A surface made mostly of leucine, valine and alanine gives a binder plenty of hydrocarbon to cover but few polar side chains to pair with. That is the problem posed by this largely helical site on a DUF7344 domain-containing protein from Halorubrum. The binder is a three-helix miniprotein of 67 residues. None of the designs has been made or assayed, so every structure and outcome here is computed.

Target sequence: MTDTDTSLATLFDVLSHARRRSIILAVACAPAGVQLRTVAEFQYAIEHDVTPTAAATRSVTILQTNLKRSHLEPLEAAGCITRSGDRLHAGPTHGWALALIAVGALVGA

Starting binder sequence: MISYNYALLQFIAKSNPFLKKVLELAEEKRPLIKKGFDEDDPEVQEFLKELQKLIEEYEKELEEAKQ

The predicted pose of the binder on its target:
């Protein structure tokens, strides 16, 4: 296998982080775009098994900051999302990223 | 942590027709997926081609949504 077309290999590396996979899932729920704050609420709800409205404002803000500092740039670089201000949209590789997440779930990993 | 379990994906698929189609295709090919992907396996090559077609449809839908 050559690495000259490394889009899938790059996607596997990027998708190794649970929070990045959650960002991709959140965008899948709102393909026309989703606010980063809403993504943080979605991620908090998943991690804590609660509704987004049950989340403490400070805890969601801390999570939002983590997503912004650590995860948005790698996802943008891989083409999984694009940003318009704080609104996230599906990028050119979002479909492949989402498909790989789905296939991985059936393997049970 | 339940970030990627099958039930969560099925829930999201209710609002994302592309994910629904991907899950249906992946379920049909579950034995192949569990076996592992051999690049030279014609069944793997066919599965990836079917995924590519679904992805191309999704990309068209996303482009239309930007209008």
């Amino acid at each position: 296998m050559t690495d000259t077309d490394t889009s899938l290999a790059t996607l596997f590396d990027v998708l190794s982080h649970a929070r990045r996979r959650s960002i991709i899932l959140a965008v899948a729920c709102a393909p026309a775009g989703v606010q980063l704050r809403t993504v943080a609420e979605f991620q908090y709800a998943i991690e804590h098994d609660v509704t987004p409205t049950a989340a403490a404002t400070r805890s969601v803000t801390i999570l939002q900051t983590n997503l912004k500092r650590s995860h948005l740039e790698p996802l943008e670089a891989a083409g999984c999302i694009t940003r318009s201000g704080d609104r996230l949209h599906a990028g050119p590789t979002h479909g492949w990223a989402l498909a790989l997440i789905a296939v991985g779930a059936l393997v049970g990993a | 942590m339940i970030s990627y379990n099958y039930a969560l994906l099925q829930f999201i698929a209710k609002s994302n027709p592309f994910l629904k189609k991907v899950l249906e295709l992946a379920e049909e090919k579950r034995p192949l997926i569990k076996k592992g992907f051999d690049e030279d396996d014609p069944e793997v090559q066919e599965f990836l081609k079917e995924l590519q077609k679904l992805i191309e449809e999704y990309e068209k839908e996303l482009e239309e949504a930007k209008q």

At the start, the binder's first helix lies against target Leu25, Ala28, Cys29, Ala102 and Leu106. Its second follows the target helix from Gly95 to Val103, and its third runs past target Trp96 and His94 to Ala90. Each trial mutates the reference, meaning the best design so far, and is compared with it.

Trial 1 makes Leu19Glu in the binder's second helix, and the result is a far poorer predicted binder. The leucine rests against target Leu98, and the glutamate does too. That sets a carboxylate beside a hydrocarbon side chain, and the likely cost is partly removing a charge from water with no partner to compensate. New contacts elsewhere, including binder Tyr58 with target Leu98, do not offset the loss, and Leu19 stays.

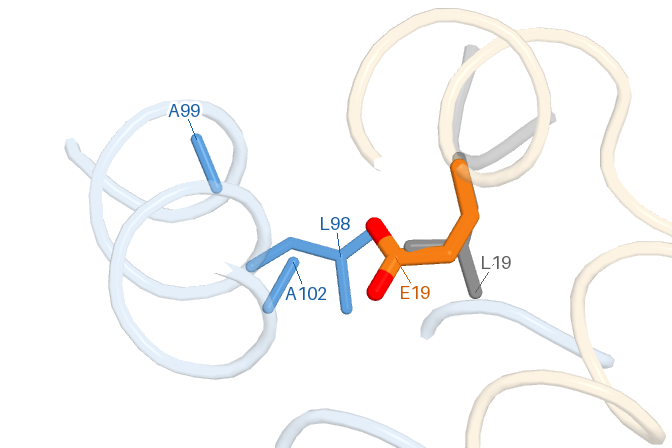
Leu19Glu near target Leu98, Ala99 and Ala102, with the old side chain in gray, the new one in orange and target residues in blue. Here and below, any dashes link polar atoms that lie close in one sampled model; some don't hold up in repeat predictions, and the text doesn't count them.

In trial 2, Leu9Ile in the first helix leaves the modelled interface about as good as before. Leucine touches target Ala102, while isoleucine also reaches target Leu25 and Ile101. The two residues are equally large and both nonpolar, so the wider spread of contacts may simply redistribute the same burial. The reference is unchanged.

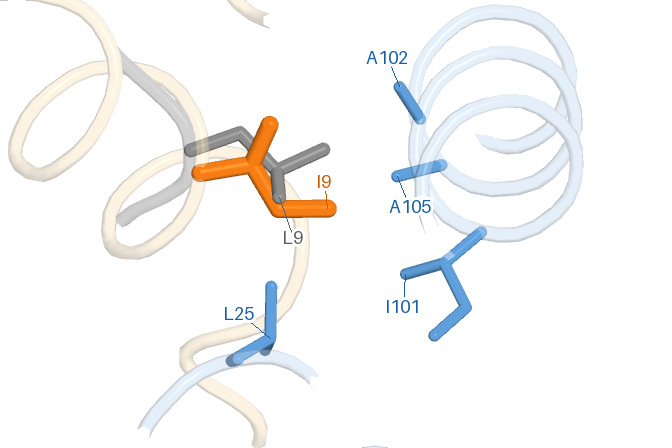
Leu9Ile with target Leu25, Ile101, Ala102 and Ala105.

Trial 3 combines Phe37Met and Lys66Gln, giving a better predicted binder. Binder position 37 sits in a loop and has no lasting contact with the target as either residue. Near the end of the third helix, Lys66 also has none, but Gln66 forms a hydrogen bond to the backbone of target Pro31. That bond is a plausible contributor, although neither mutation is tested alone and the gain cannot be assigned. Both enter the reference.

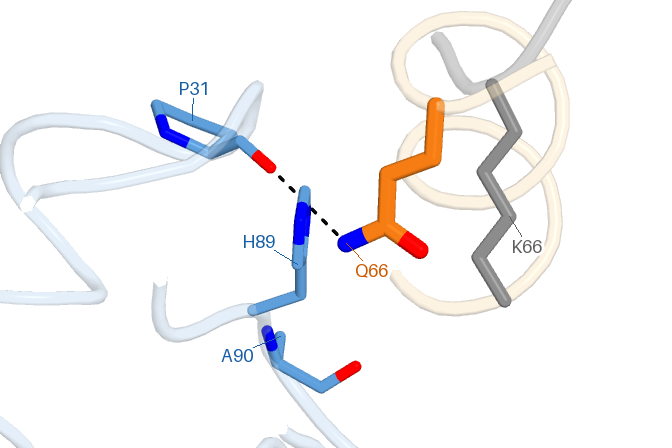
Lys66Gln with target Pro31, His89 and Ala90.

With Leu23Phe in the second helix, trial 4, the modelled interface deteriorates sharply. Leucine meets target Ala102, and phenylalanine keeps that contact while extending to target Leu106. The chemistry is still nonpolar, so shape is the likelier problem: a broad, rigid ring may not fit between the helices without disturbing its neighbours. The reference keeps Leu23.

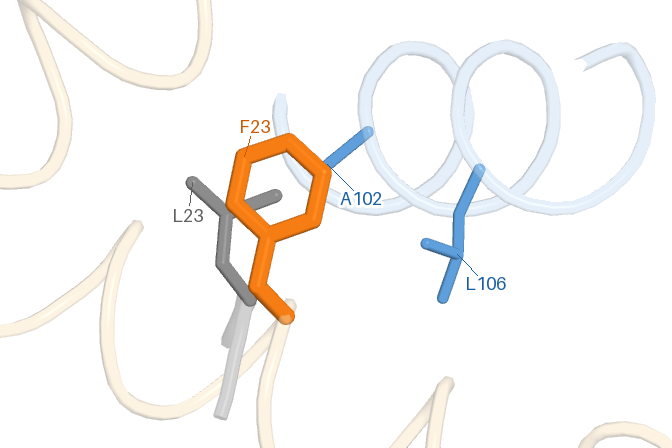
Leu23Phe with target Ala102 and Leu106.

Trial 5 pairs Ile2Ala with Ile33Leu, and predicted binding is essentially unchanged. Binder position 2 makes no sustained target contact before or after. In the second helix, Ile33 touches target Val103 and Val107, whereas leucine retains only Val103. Binder Leu51 meanwhile picks up target Ala99. This looks like a minor rearrangement of nonpolar packing, and neither mutation is kept.

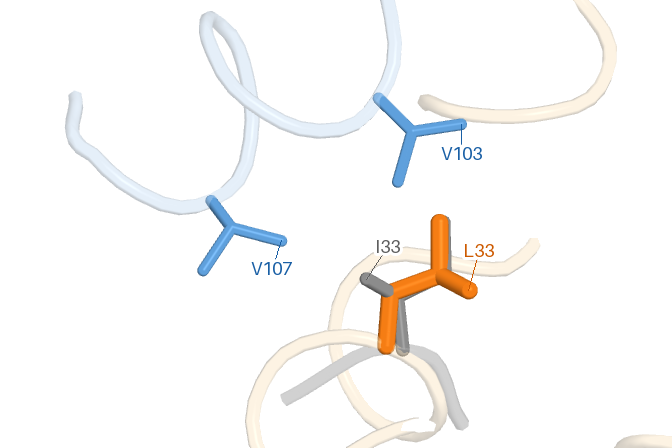
Ile33Leu with target Val103 and Val107.

Trial 6 introduces Glu59Asn in the third helix, and the modelled interface improves. The glutamate only grazes Pro92 in a target loop, while asparagine hydrogen-bonds to that residue's backbone. An amide can donate a hydrogen bond to a backbone carbonyl, which a charged carboxylate cannot, and this probably explains the gain. It comes even though binder Gln66 loses its bond to target Pro31 and binder Leu23 loses touch with target Ala102. Asn59 joins Met37 and Gln66 in the reference.

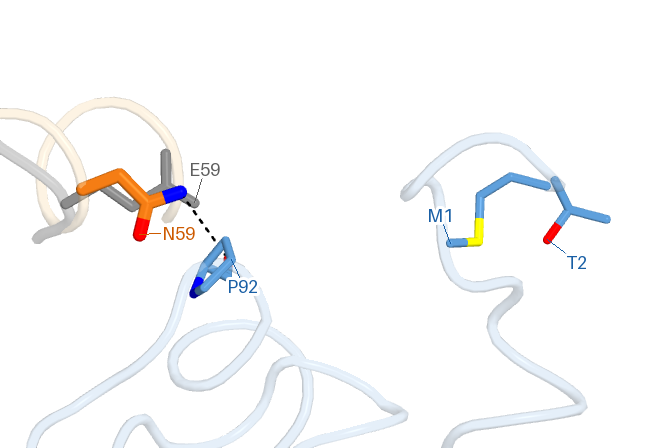
Glu59Asn with target Met1, Thr2 and Pro92.

Ile55Val, trial 7, yields neither a better nor a poorer predicted binder. Both residues sit in the third helix against target Gly95 and Trp96. Valine is one carbon smaller but has the same branching next to the backbone, which seems enough to cover this spot. Ile55 remains.

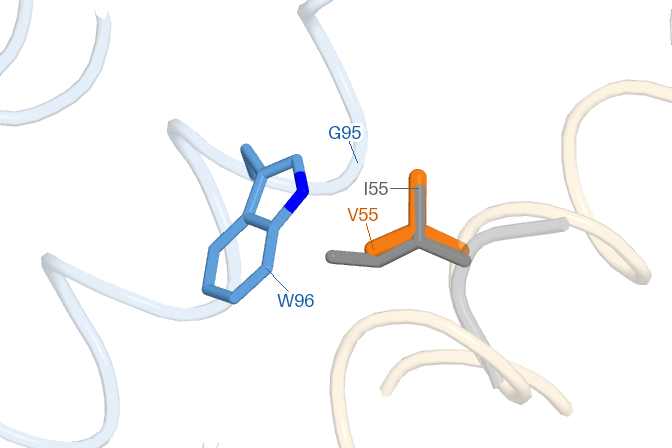
Ile55Val with target Gly95 and Trp96.

Trial 8 tests Ile33Leu by itself, and the modelled interface holds level. Either isomer contacts target Val103. Elsewhere, binder Glu27 and Arg30 come against target Leu106 and binder Leu51 against target Ala99, while binder Tyr6 leaves target Ala105. Position 33 appears indifferent to where the side chain branches, and the reference stands.

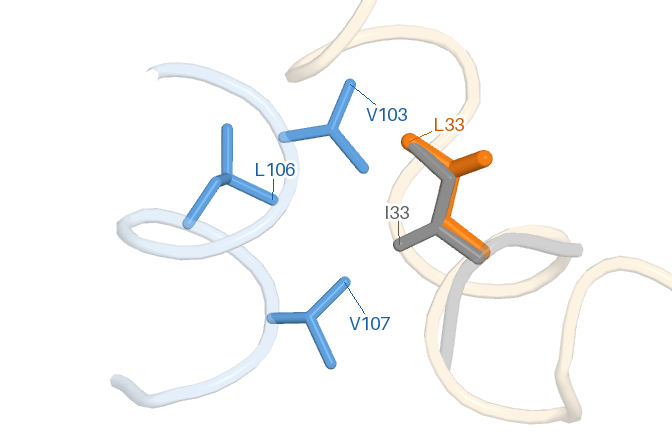
Ile33Leu with target Val103, Leu106 and Val107.

In trial 9, Leu51Trp in the third helix produces a much poorer predicted binder. Leucine lies against target Trp96, and the new indole spreads over target Trp96, Ala99 and Val103. However, binder Phe47 loses target Val103, and binder Leu19 loses target Leu98. The large ring seems to gain its contacts by displacing established ones. New contacts from binder Gln66 to target His89 and Ala90 do not rescue the design, and Leu51 is retained.

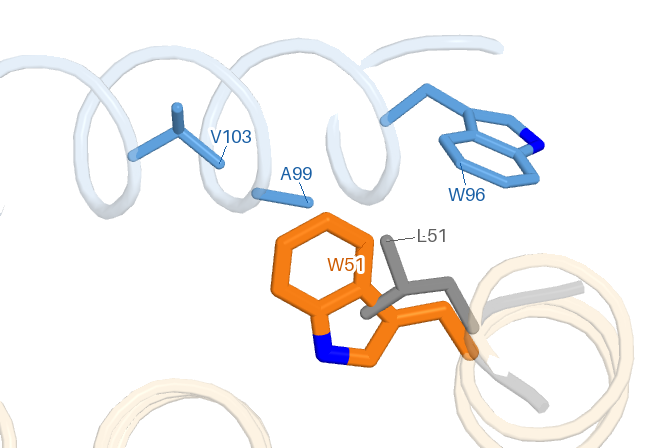
Leu51Trp with target Trp96, Ala99 and Val103.

Trial 10 makes Ile55Trp, one helical turn along, and the modelled interface deteriorates severely. Isoleucine fits against target Gly95 and Trp96, but with tryptophan the prediction settles on no reliable arrangement, so its contacts cannot be described. Since glycine has no side chain, binder position 55 probably lies close to the target backbone, with room for isoleucine or valine but not an indole. The mutation is dropped.

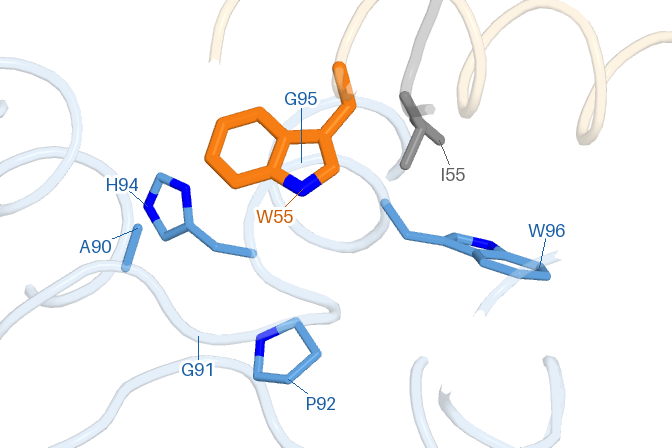
Ile55Trp with target Ala90, Gly91, Pro92, His94, Gly95 and Trp96.

Gln52Leu, also in the third helix, makes the design in trial 11 a poorer predicted binder. Glutamine both lies against target Trp96 and hydrogen-bonds to it. Leucine cannot form that bond and only brushes the residue, and binder Phe47 also loses target Val103. Tryptophan has a polar NH as well as a nonpolar face, so glutamine plausibly suits it in a way that plain hydrocarbon does not. Gln52 stays.

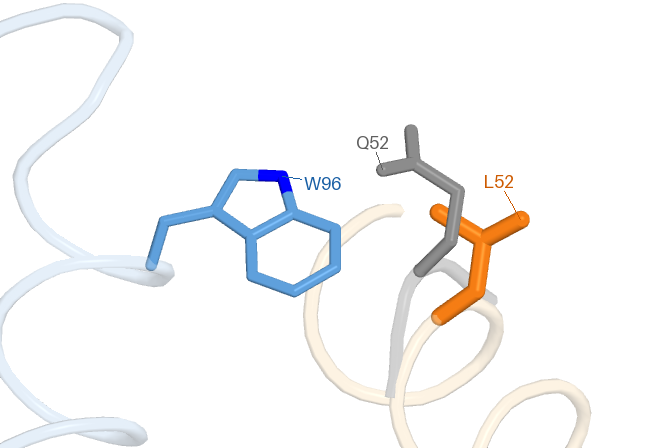
Gln52Leu with target Trp96.

Trial 12 is Lys34Arg in the second helix, with no appreciable change in predicted binding. Lysine hydrogen-bonds to the backbone of target Val107. Arginine bonds instead to the backbone of the terminal target residue, Ala109, and rests against it. Both are long, positively charged donors, and one backbone partner seems to serve as well as the other. The reference keeps lysine.

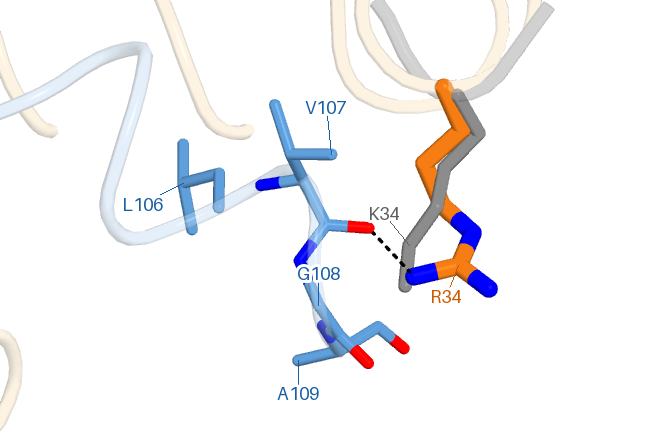
Lys34Arg with target Leu106, Val107, Gly108 and Ala109.

For trial 13, Leu8Ile accompanies Ile33Leu, and the modelled interface comes out about even. In the first helix, the contact of Leu8 with target Leu25 fades to a light touch with isoleucine, while binder position 33 still meets target Val103. Binder Arg30 gains a hydrogen bond to the backbone of target Leu106, and binder Tyr6 and Leu9 lose target Ala105 and Ile101, respectively. These small shifts may cancel. Neither mutation is carried forward.

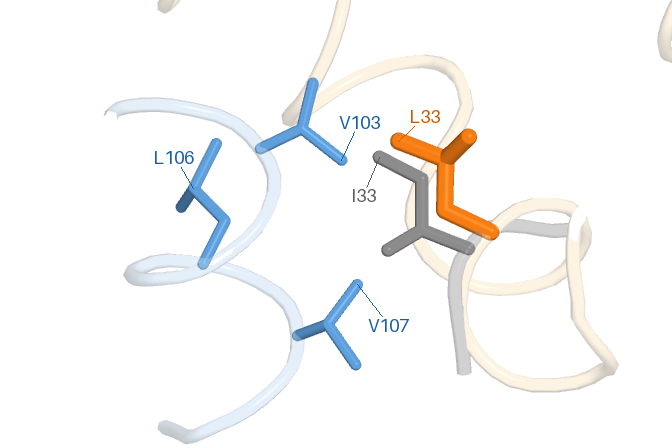
Ile33Leu with target Val103, Leu106 and Val107.

Trial 14 makes Leu19Val, which is a comparable predicted binder to the reference. The shorter valine only skims target Ala28 and Leu98, where leucine sits firmly against Leu98. Binder Asn5 and Leu9 gain contacts with target Ile101 and Leu25, respectively. Taken with the glutamate of trial 1, this suggests that nonpolar character matters more at position 19 than full contact with target Leu98. Leu19 remains.

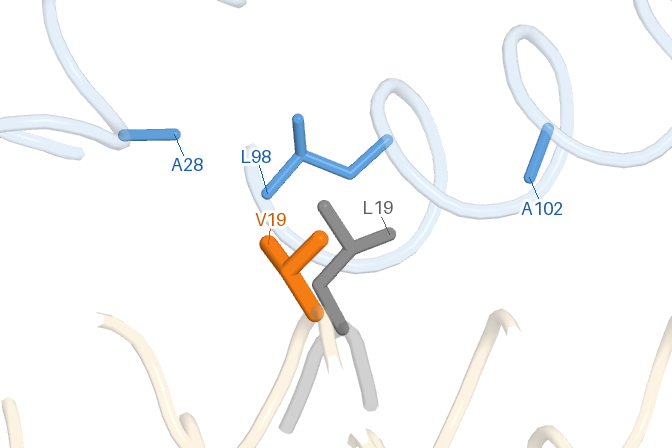
Leu19Val with target Ala28, Leu98 and Ala102.

Leu8Ile and Asn16Ile come together in trial 15, and the modelled interface deteriorates. Binder Asn16, in the loop after the first helix, hydrogen-bonds to the backbone of target Ala28. Isoleucine replaces that bond with nonpolar contact to target Ala28 and Cys29. Binder Ile8 no longer holds target Leu25, and binder Ile12 loses target Ala28. Because Leu8Ile is tolerated in trial 13, the lost hydrogen bond is a reasonable suspect, but Asn16Ile is never tested alone. Both mutations are discarded.

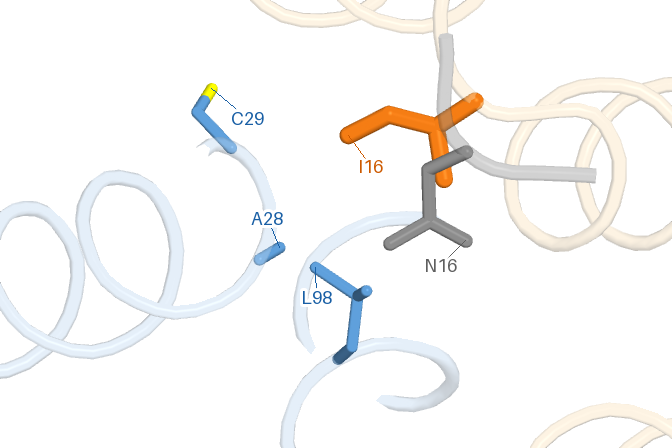
Asn16Ile with target Ala28, Cys29 and Leu98.

In trial 16, Leu9Val leaves predicted binding much as it was. In this reference, leucine touches target Ile101 and Ala102, and valine keeps only Ala102. Binder Tyr6 gains target Ala109, and binder Glu27 and Arg30 gain target Leu106. With leucine, isoleucine and valine all performing alike, position 9 seems to accept a range of aliphatic shapes. The reference is unchanged.

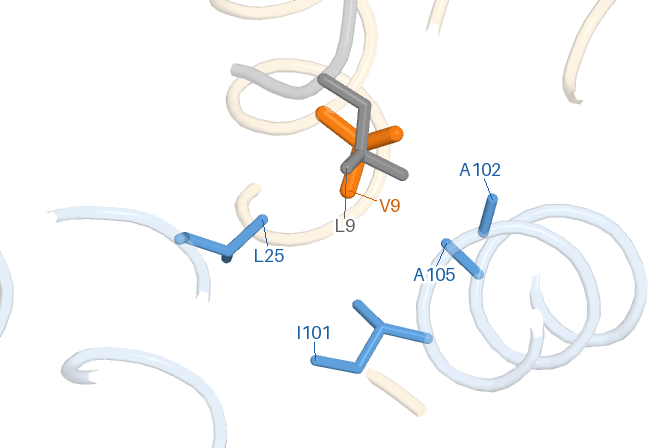
Leu9Val with target Leu25, Ile101, Ala102 and Ala105.

Trial 17 places Met1Ser at the binder's amino terminus and gives a better predicted binder. Neither methionine nor serine has a persistent contact with the target, so the contacts do not explain the gain. Ser1 is adopted.

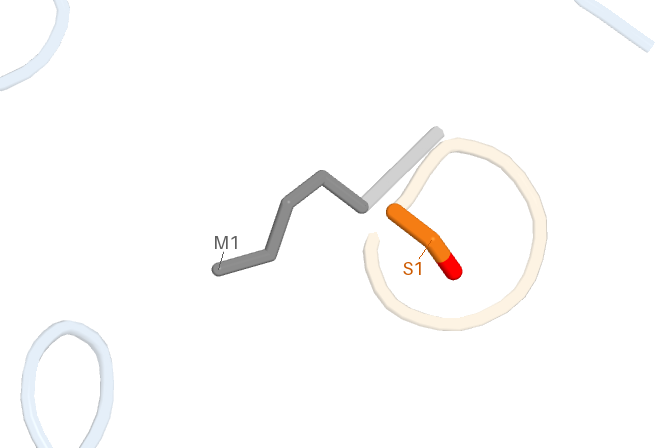
Met1Ser, with no target residue close enough to be drawn.

The best design overall carries Met1Ser, Phe37Met, Glu59Asn and Lys66Gln. It is a far better predicted binder than the starting design, and its interface is modelled with confidence.

Final binder sequence: SISYNYALLQFIAKSNPFLKKVLELAEEKRPLIKKGMDEDDPEVQEFLKELQKLIEEYNKELEEAQQ

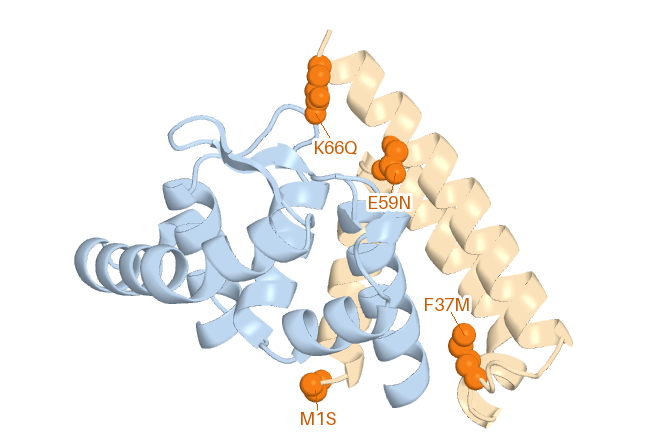
The whole final complex, with the target in pale blue, the binder in pale orange and the side chains that differ from the start as orange spheres.

The predictions favor a close-fitting nonpolar core for this target. Binder Tyr6, Leu8, Leu9 and Ile12 cover target Leu106, Ala102 and the patch around Leu25. Binder Phe18, Leu19, Val22, Leu23 and Ile33 follow the target helix from Gly95 to Val103, while binder Phe47, Leu48, Leu51 and Ile55 cover target Val103, Trp96 and Gly95. Binder Tyr58 and Leu62 extend the interface to target His94 and Ala90. Several of these positions are never varied, so their role is read from the model alone. Similar or slightly smaller aliphatic residues are tolerated at binder positions 9, 19, 33 and 55, without a predicted gain.

Around that core, the predictions favor side chains that can hydrogen-bond: Asn59 to the backbone of target Pro92, Gln52 to target Trp96, and lysine or arginine at position 34 to the backbone at the target's carboxyl end. Binder Asn16, bonded to target Ala28, is probably worth keeping, and the bond from binder Tyr58 to target His94 is present but untested. The changes to avoid are a negative charge at binder position 19, bulky aromatic rings at 23, 51 and 55, and trading the amide of Gln52 for hydrocarbon. In these models, touching more of the target is no advantage unless the side chain also fits the space and chemistry available.